# Mutating a minibinder against a family I36 peptidase inhibitor

The target is a peptidase inhibitor of family I36 from *Couchioplanes caeruleus*.

Target sequence: MKVRYALAGALTAAAVGLVMAPAPAQAAVGDGNVYVWNEAGFNGHRCAWVGNSADWTGAGCRNRASSVFNNGYLGGNDDVRMYWDTNYGGASICVWRGATIENLQTVAFPHNGAGGGQNANDNISSHKWVASC

Starting binder: MVKLYKMKNYFLALDEEDGEIDFILGPFSKDDSIEAIFKRHYRMLKEINPEFAEELLKAYEELLKQ

Co-folded model of the target and the binder:
Amino acid sequence: MKVRYALAGALTAAAVGLVMAPAPAQAAVGDGNVYVWNEAGFNGHRCAWVGNSADWTGAGCRNRASSVFNNGYLGGNDDVRMYWDTNYGGASICVWRGATIENLQTVAFPHNGAGGGQNANDNISSHKWVASC
Amino acid sequence: MVKLYKMKNYFLALDEEDGEIDFILGPFSKDDSIEAIFKRHYRMLKEINPEFAEELLKAYEELLKQ
Repeated sequence: MKVRYALAGALTAAAVGLVMAPAPAQAAVGDGNVYVWNEAGFNGHRCAWVGNSADWTGAGCRNRASSVFNNGYLGGNDDVRMYWDTNYGGASICVWRGATIENLQTVAFPHNGAGGGQNANDNISSHKWVASC
Repeated sequence: MVKLYKMKNYFLALDEEDGEIDFILGPFSKDDSIEAIFKRHYRMLKEINPEFAEELLKAYEELLKQ
């Protein structure tokens, strides 16, 4: 599994003896939304979704999103995979529940599809809730 | 008590009692100050997830004590 983190592998920093237990409950109850903003730092026009979106165009965030917060409910499909193209196409990054990305300019799409290696800022078109990053 | 650990370009928050990861913030620009990062996250979280905002504030205050 190589290309799964926009967050770049906070993975192995997991503490010794800590296997991946249930997601941290302390991140409080989310409201079920993933949020994106068209400016970095959680600023500007905001889009929010409870479910999947095959095309961010209608919400006004396609190829404009610059910051992210996954405020999903704990459990189930609570991580979010964000794609370079509409209809879940192309390269993708994954955002864990409770995680933020305050500036997508610091994130590149992995080489896991069309658009791989490109900066993710202003370059995301769709998302899907997934069981795990 | 949750304790923040600064990695290269993100923060990892661990619960000190069980060692579980509580939350992850980032990645950040290397040029951002810890204070600026905290303030932007706190402002956003106070609106959207106030309990998370409170946890972040406590962890930040502990980080400042070193």

All structures and binding effects described here are computed predictions, not laboratory measurements.

## Trial 1: Lysine in place of Ile37, leucine in place of Met44

Both mutations fall in the binder's first helix, where Ile37 grazes target Glu102 and Met44 rests against target Trp37, Phe42 and Phe69. Predicted engagement is reduced relative to the parent, the best design so far. No reliable pose emerges, and neither mutation can be blamed alone.

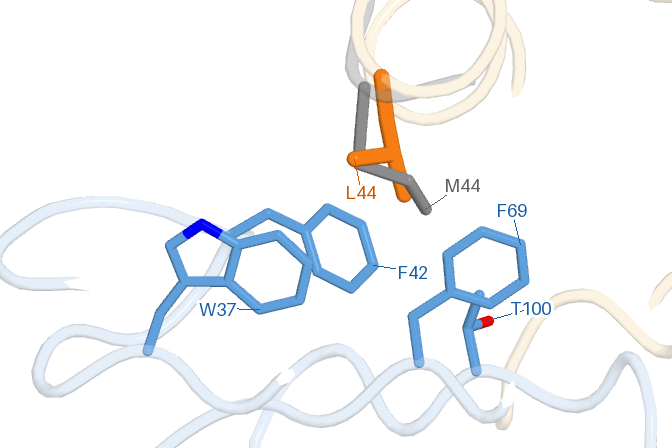
Leucine in place of Met44 near target Trp37, Phe42 and Phe69, with the old side chain gray, the new orange and target residues blue. Dashes in these pictures mark polar contacts in a single prediction; some don't hold up in repeat predictions, and the text doesn't count them.

## Trial 2: Glutamate in place of Asn49

The binder's loop residue Asn49 hydrogen-bonds to target Asn71. With glutamate, the binder is predicted to hold far more loosely. Its placement is uncertain, but this site may tolerate added length or negative charge poorly.

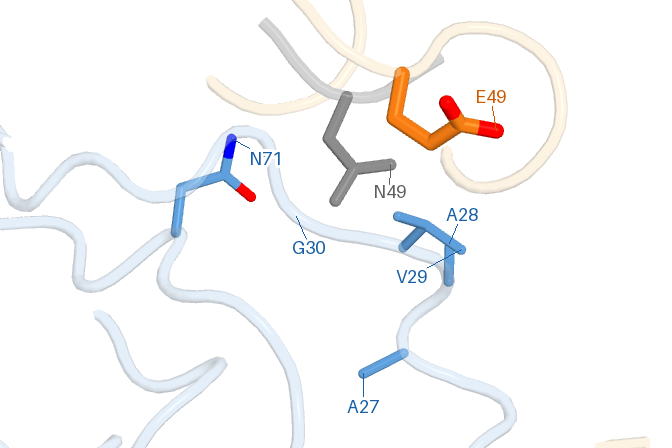
Glutamate in place of Asn49, overlaid on the parent's pose near target Val29 and Asn71.

## Trial 3: Alanine in place of Gly26

Gly26, in the binder's third strand, lightly touches target Thr100 and Ile101. Once alanine is in the sequence, expected affinity is much lower. There is no dependable pose to explain why one methyl group costs so much.

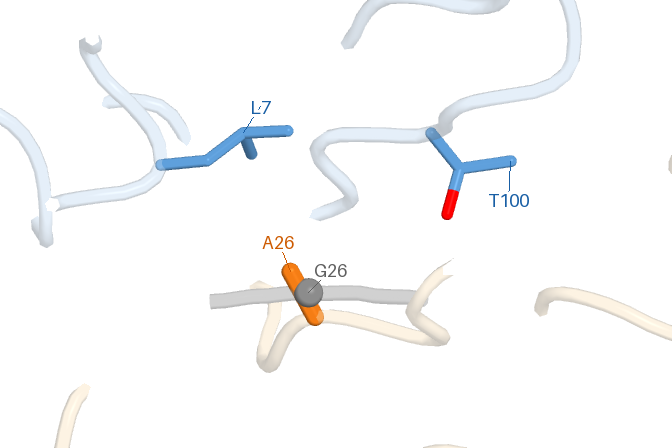
Alanine in place of Gly26, overlaid on the parent's pose near target Leu7 and Thr100.

## Trial 4: Lysine in place of Ile48, methionine in place of Phe52

Binder Ile48, in the first helix, nestles against target Tyr35, Trp37, Phe69 and Asn71, while the second helix's Phe52 also meets Phe69. This variant is modelled to bind far worse. Its pose is unresolved; burying a charge could be costly, although the methionine may also matter.

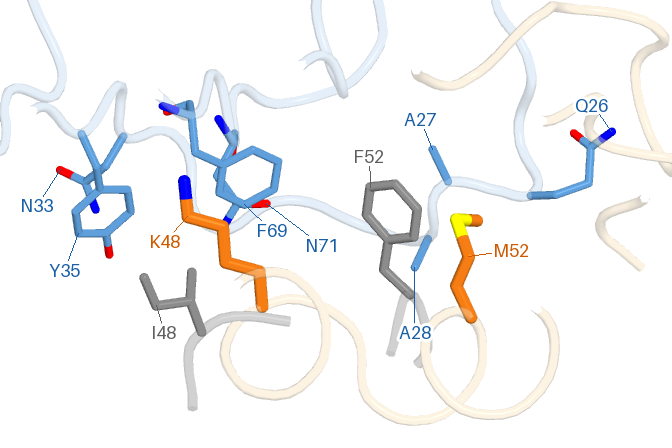
Lysine and methionine in place of Ile48 and Phe52, overlaid on the parent's pose near target Tyr35 and Phe69.

## Trial 5: Glycine in place of Ile21, tyrosine in place of Leu25

The binder's loop residue Ile21 makes no consistent target contact, and its strand residue Leu25 only brushes target Thr100. The predicted result is a large loss in binding. The variant has no trustworthy pose, and the sparse original contacts offer no explanation.

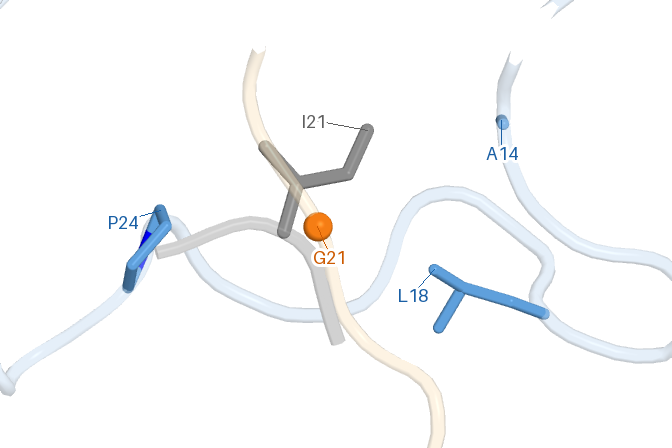
Glycine in place of Ile21, overlaid on the parent's pose near target Ala14, Leu18 and Pro24.

## Trial 6: Leucine in place of His41

From the binder's first helix, His41 contacts target Phe42, Thr100 and Glu102 and hydrogen-bonds to Thr100. Leucine is computed to be strongly unfavorable. Its contacts are uncertain, but its side chain cannot hydrogen-bond, a likely handicap on this partly polar surface.

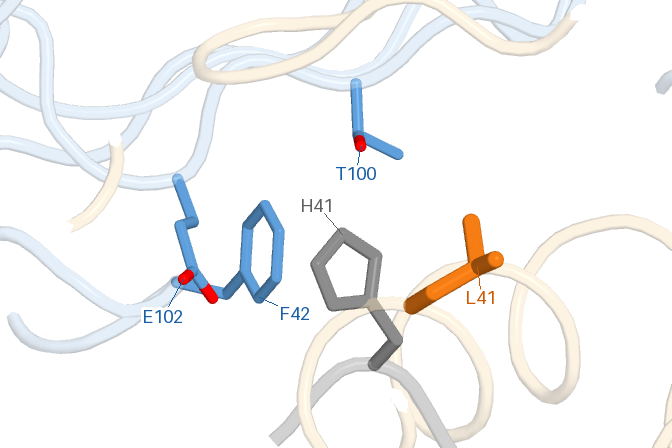
Leucine in place of His41, overlaid on the parent's pose near target Phe42, Thr100 and Glu102.

## Trial 7: Valine in place of Met44, lysine in place of Glu47

Binder Met44 covers the target's aromatic patch, and Glu47, one helical turn along, forms a salt bridge with target Arg46. Predicted engagement falls sharply. No clear pose results; valine's shorter reach and repulsion between lysine and arginine are both plausible causes.

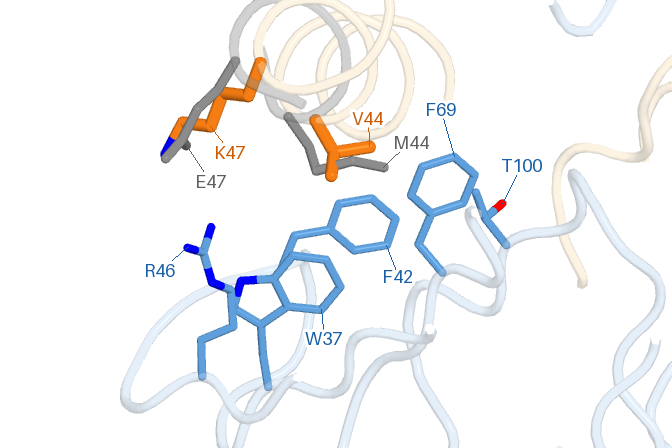
Valine and lysine in place of Met44 and Glu47, overlaid on the parent's pose near target Trp37 and Arg46.

## Trial 8: Isoleucine in place of Met44

Here binder Met44, the partner of target Trp37, Phe42 and Phe69, changes alone. The binder is predicted to attach much more loosely, without a settled pose. Hydrophobicity alone seems insufficient: flexible, unbranched methionine may fit among these rings where branched side chains cannot.

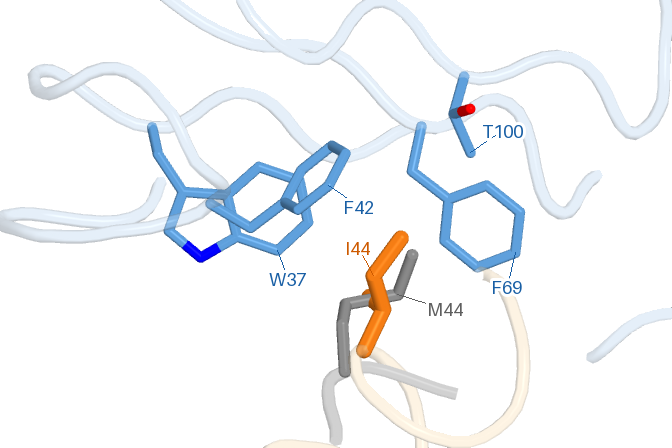
Isoleucine in place of Met44 near target Trp37, Phe42 and Phe69.

## Trial 9: Tyrosine in place of Phe28, threonine in place of Ile48

The binder's loop residue Phe28 skims target Glu102, while its Ile48 lies on the aromatic patch. With both mutations, expected affinity is far lower. The pose is uncertain; smaller, polar threonine may cover the rings poorly, but its effect is not isolated.

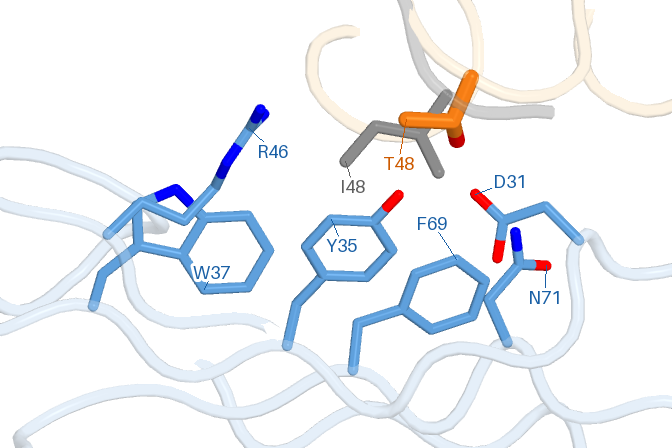
Threonine in place of Ile48, overlaid on the parent's pose near target Tyr35, Trp37 and Phe69.

## Trial 10: Isoleucine in place of both Arg40 and Phe52

In the binder's helices, Arg40 lies against target Glu102 in a salt bridge, and Phe52 contacts target Phe69. The variant is modelled to bind much worse and cannot be placed reliably. Losing the charge pair, the ring contact or both could be responsible.

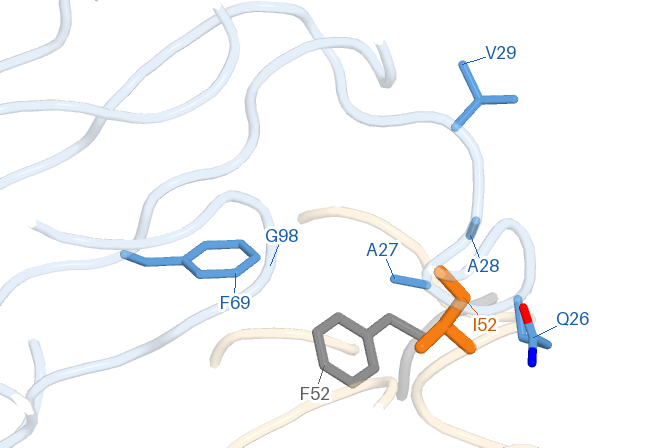
Isoleucine in place of Phe52, overlaid on the parent's pose near target Val29 and Phe69.

## Trial 11: Isoleucine in place of Glu47

Binder Glu47, which pairs with target Arg46, now changes alone. The computed result is a large loss of binding. No dependable pose emerges, but isoleucine cannot form a salt bridge, suggesting that this one matters.

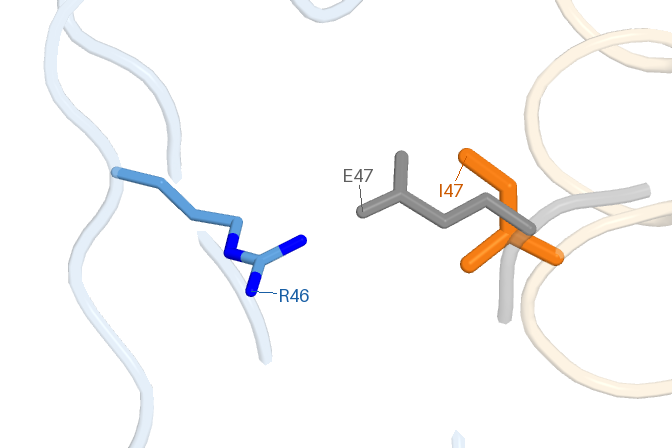
Isoleucine in place of Glu47, overlaid on the parent's pose near target Arg46.

## Trial 12: Glycine in place of Asp22, leucine in place of Phe28

Asp22, in the binder's third strand, grazes target Ala27, and binder Phe28 grazes target Glu102. Together the mutations have essentially no predicted effect on binding.

In a shifted pose, binder Gly22 brushes target Val3, Arg97 and Gly98, binder Leu28 lacks a stable contact, and binder Phe23 settles against target Gly98. Small gains and losses may cancel, and the parent is retained.

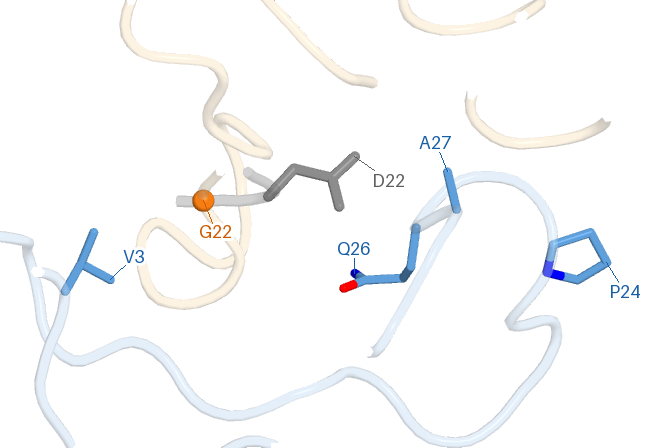
Glycine in place of Asp22 near target Val3 and Ala27.

## Trial 13: Tyrosine in place of Ile48

Binder Ile48 sits against target Tyr35, Trp37, Phe69 and Asn71. Tyrosine greatly reduces predicted engagement. Its contacts are unresolved, but a bulky, rigid ring may not fit the space isoleucine occupies.

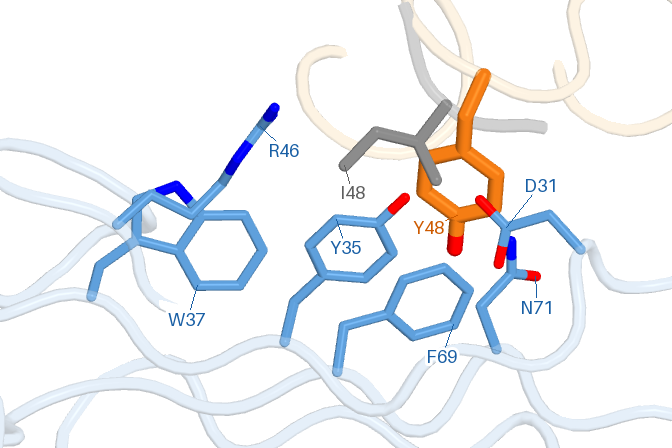
Tyrosine in place of Ile48, overlaid on the parent's pose near target Tyr35, Trp37 and Phe69.

## Trial 14: Glutamine in place of Leu25

Binder Leu25 makes only glancing contact with target Thr100. With glutamine, the binder is predicted to hold about as tightly as the parent.

The pose shifts, the light contact persists, and binder His41 gains a hydrogen bond to target Glu102. Leucine's hydrophobicity seems dispensable here. The starting design remains the parent.

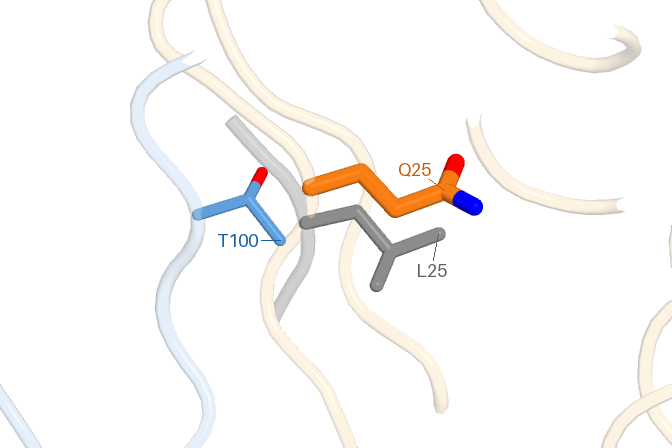
Glutamine in place of Leu25 beside target Thr100.

## Trial 15: Glutamate in place of Asp22, valine in place of Ile37

Binder Asp22 and Ile37 just reach target Ala27 and Glu102, respectively. Once both mutations are present, expected affinity is far higher, and this variant becomes the parent.

The pose shifts, with binder Glu22 brushing target Val29, Arg97 and Gly98, and binder Val37 grazing target Glu102. A longer acid and a smaller hydrophobic residue may let the binder seat better, but these light contacts do not explain so large a gain, and neither mutation earns credit alone.

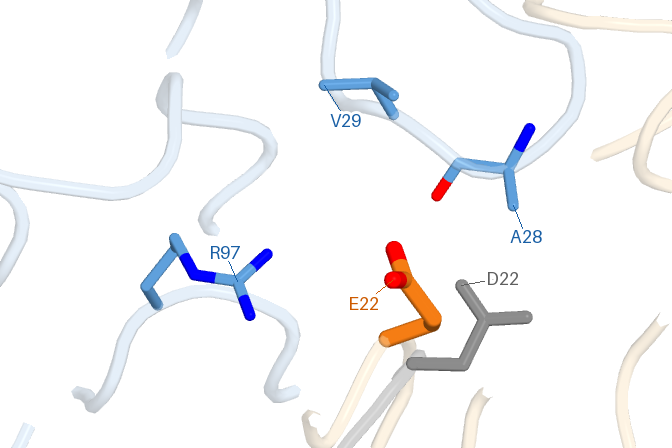
Glutamate in place of Asp22 near target Val29 and Arg97, with the earlier binder overlaid on the new pose.

## Trial 16: Leucine in place of both His41 and Asn49

In the new parent, His41 keeps its packing and its hydrogen bond to target Thr100, while binder Asn49 only skims target Ala27 and Val29. The variant is modelled to bind far worse, with no reliable pose. Losing histidine could suffice, as it did in trial 6.

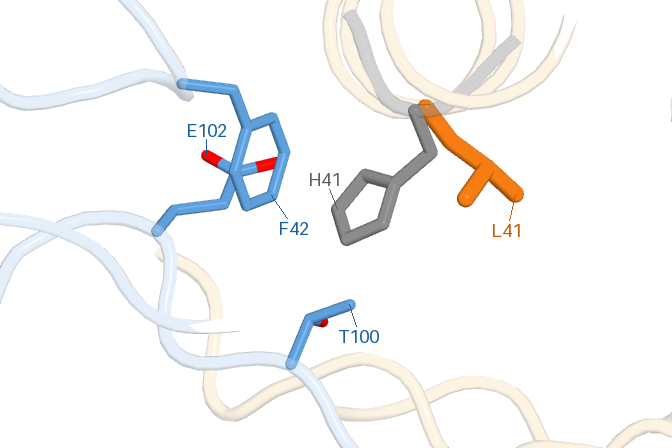
Leucine in place of His41, overlaid on the parent's pose near target Phe42, Thr100 and Glu102.

## Trial 17: Valine in place of His41

Binder His41 spans target Phe42, Thr100 and Glu102. With valine, the predicted result is a large loss relative to the parent. The pose is uncertain, but valine, like leucine, probably cannot replace a flat ring that both packs and hydrogen-bonds.

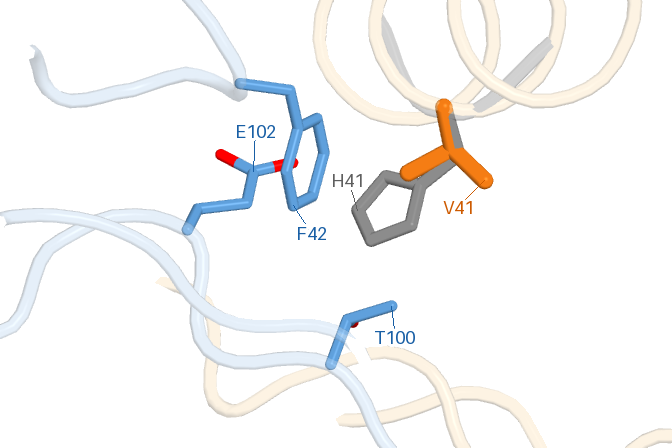
Valine in place of His41, overlaid on the parent's pose near target Phe42, Thr100 and Glu102.

## Trial 18: Asparagine in place of Gly26

Binder Gly26 lightly touches the target strand at Thr100 and Ile101. Asparagine is computed to be favorable for binding and is carried forward.

In a shifted pose, Asn26 forms backbone-to-backbone hydrogen bonds with target Thr100 and Glu102, plus further hydrogen bonds with Thr100. Binder Phe28 now rests against target Ala40, Glu102 and Asn103. Since alanine fared badly here, albeit in the earlier parent, the benefit likely comes from the polar amide supporting strand pairing rather than from simply filling space.

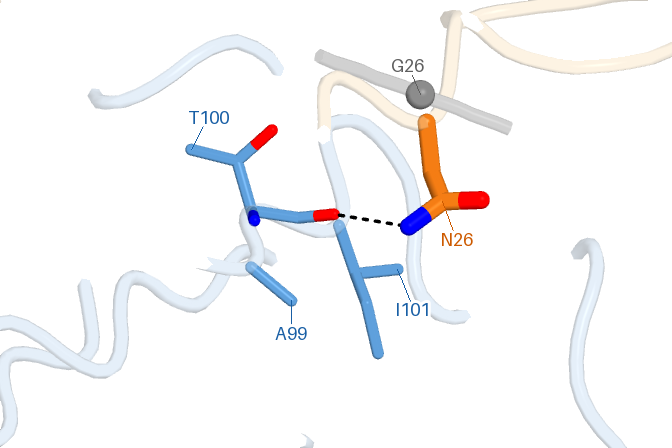
Asparagine in place of Gly26 beside target Ala99, Thr100 and Ile101.

## What this target wants from a binder

The best design overall carries Glu22, Asn26 and Val37, and is predicted to bind far better than the start, with a confidently modelled interface.

Final binder: MVKLYKMKNYFLALDEEDGEIEFILNPFSKDDSIEAVFKRHYRMLKEINPEFAEELLKAYEELLKQ

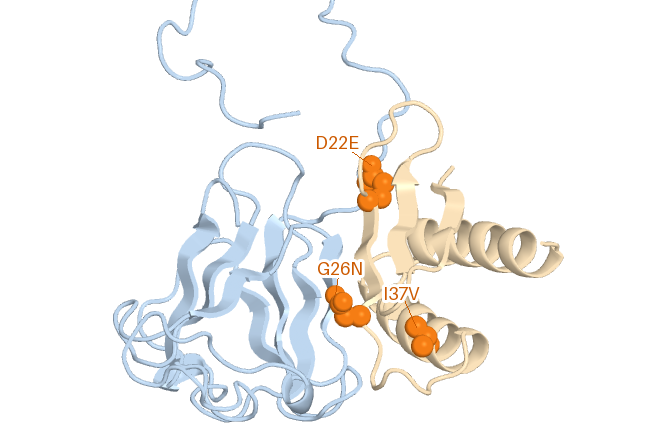
The final complex, with the target pale blue, the binder pale orange and the mutated side chains as orange spheres.

The predictions favor a binder strand paired with the target's: binder Ile24 and Asn26 make backbone hydrogen bonds along target Gly98, Thr100 and Glu102. Binder Glu22, which ends up against target Val29, is favored together with Val37, while binder position 25 accepts leucine or glutamine.

They also favor a helix that lays Met44 and Ile48 across the target's aromatic patch. Around these, the binder's His41 hydrogen-bonds to target Thr100, its acidic Glu47 pairs with target Arg46, and its basic Arg40, never changed alone, pairs with target Glu102.

They argue against branched replacements for binder Met44, aliphatic residues at 41, losing the acid at 47, tyrosine at 48, glutamate at 49 and alanine at 26. Charged or polar residues at 48 also look risky, though that evidence comes from paired mutations.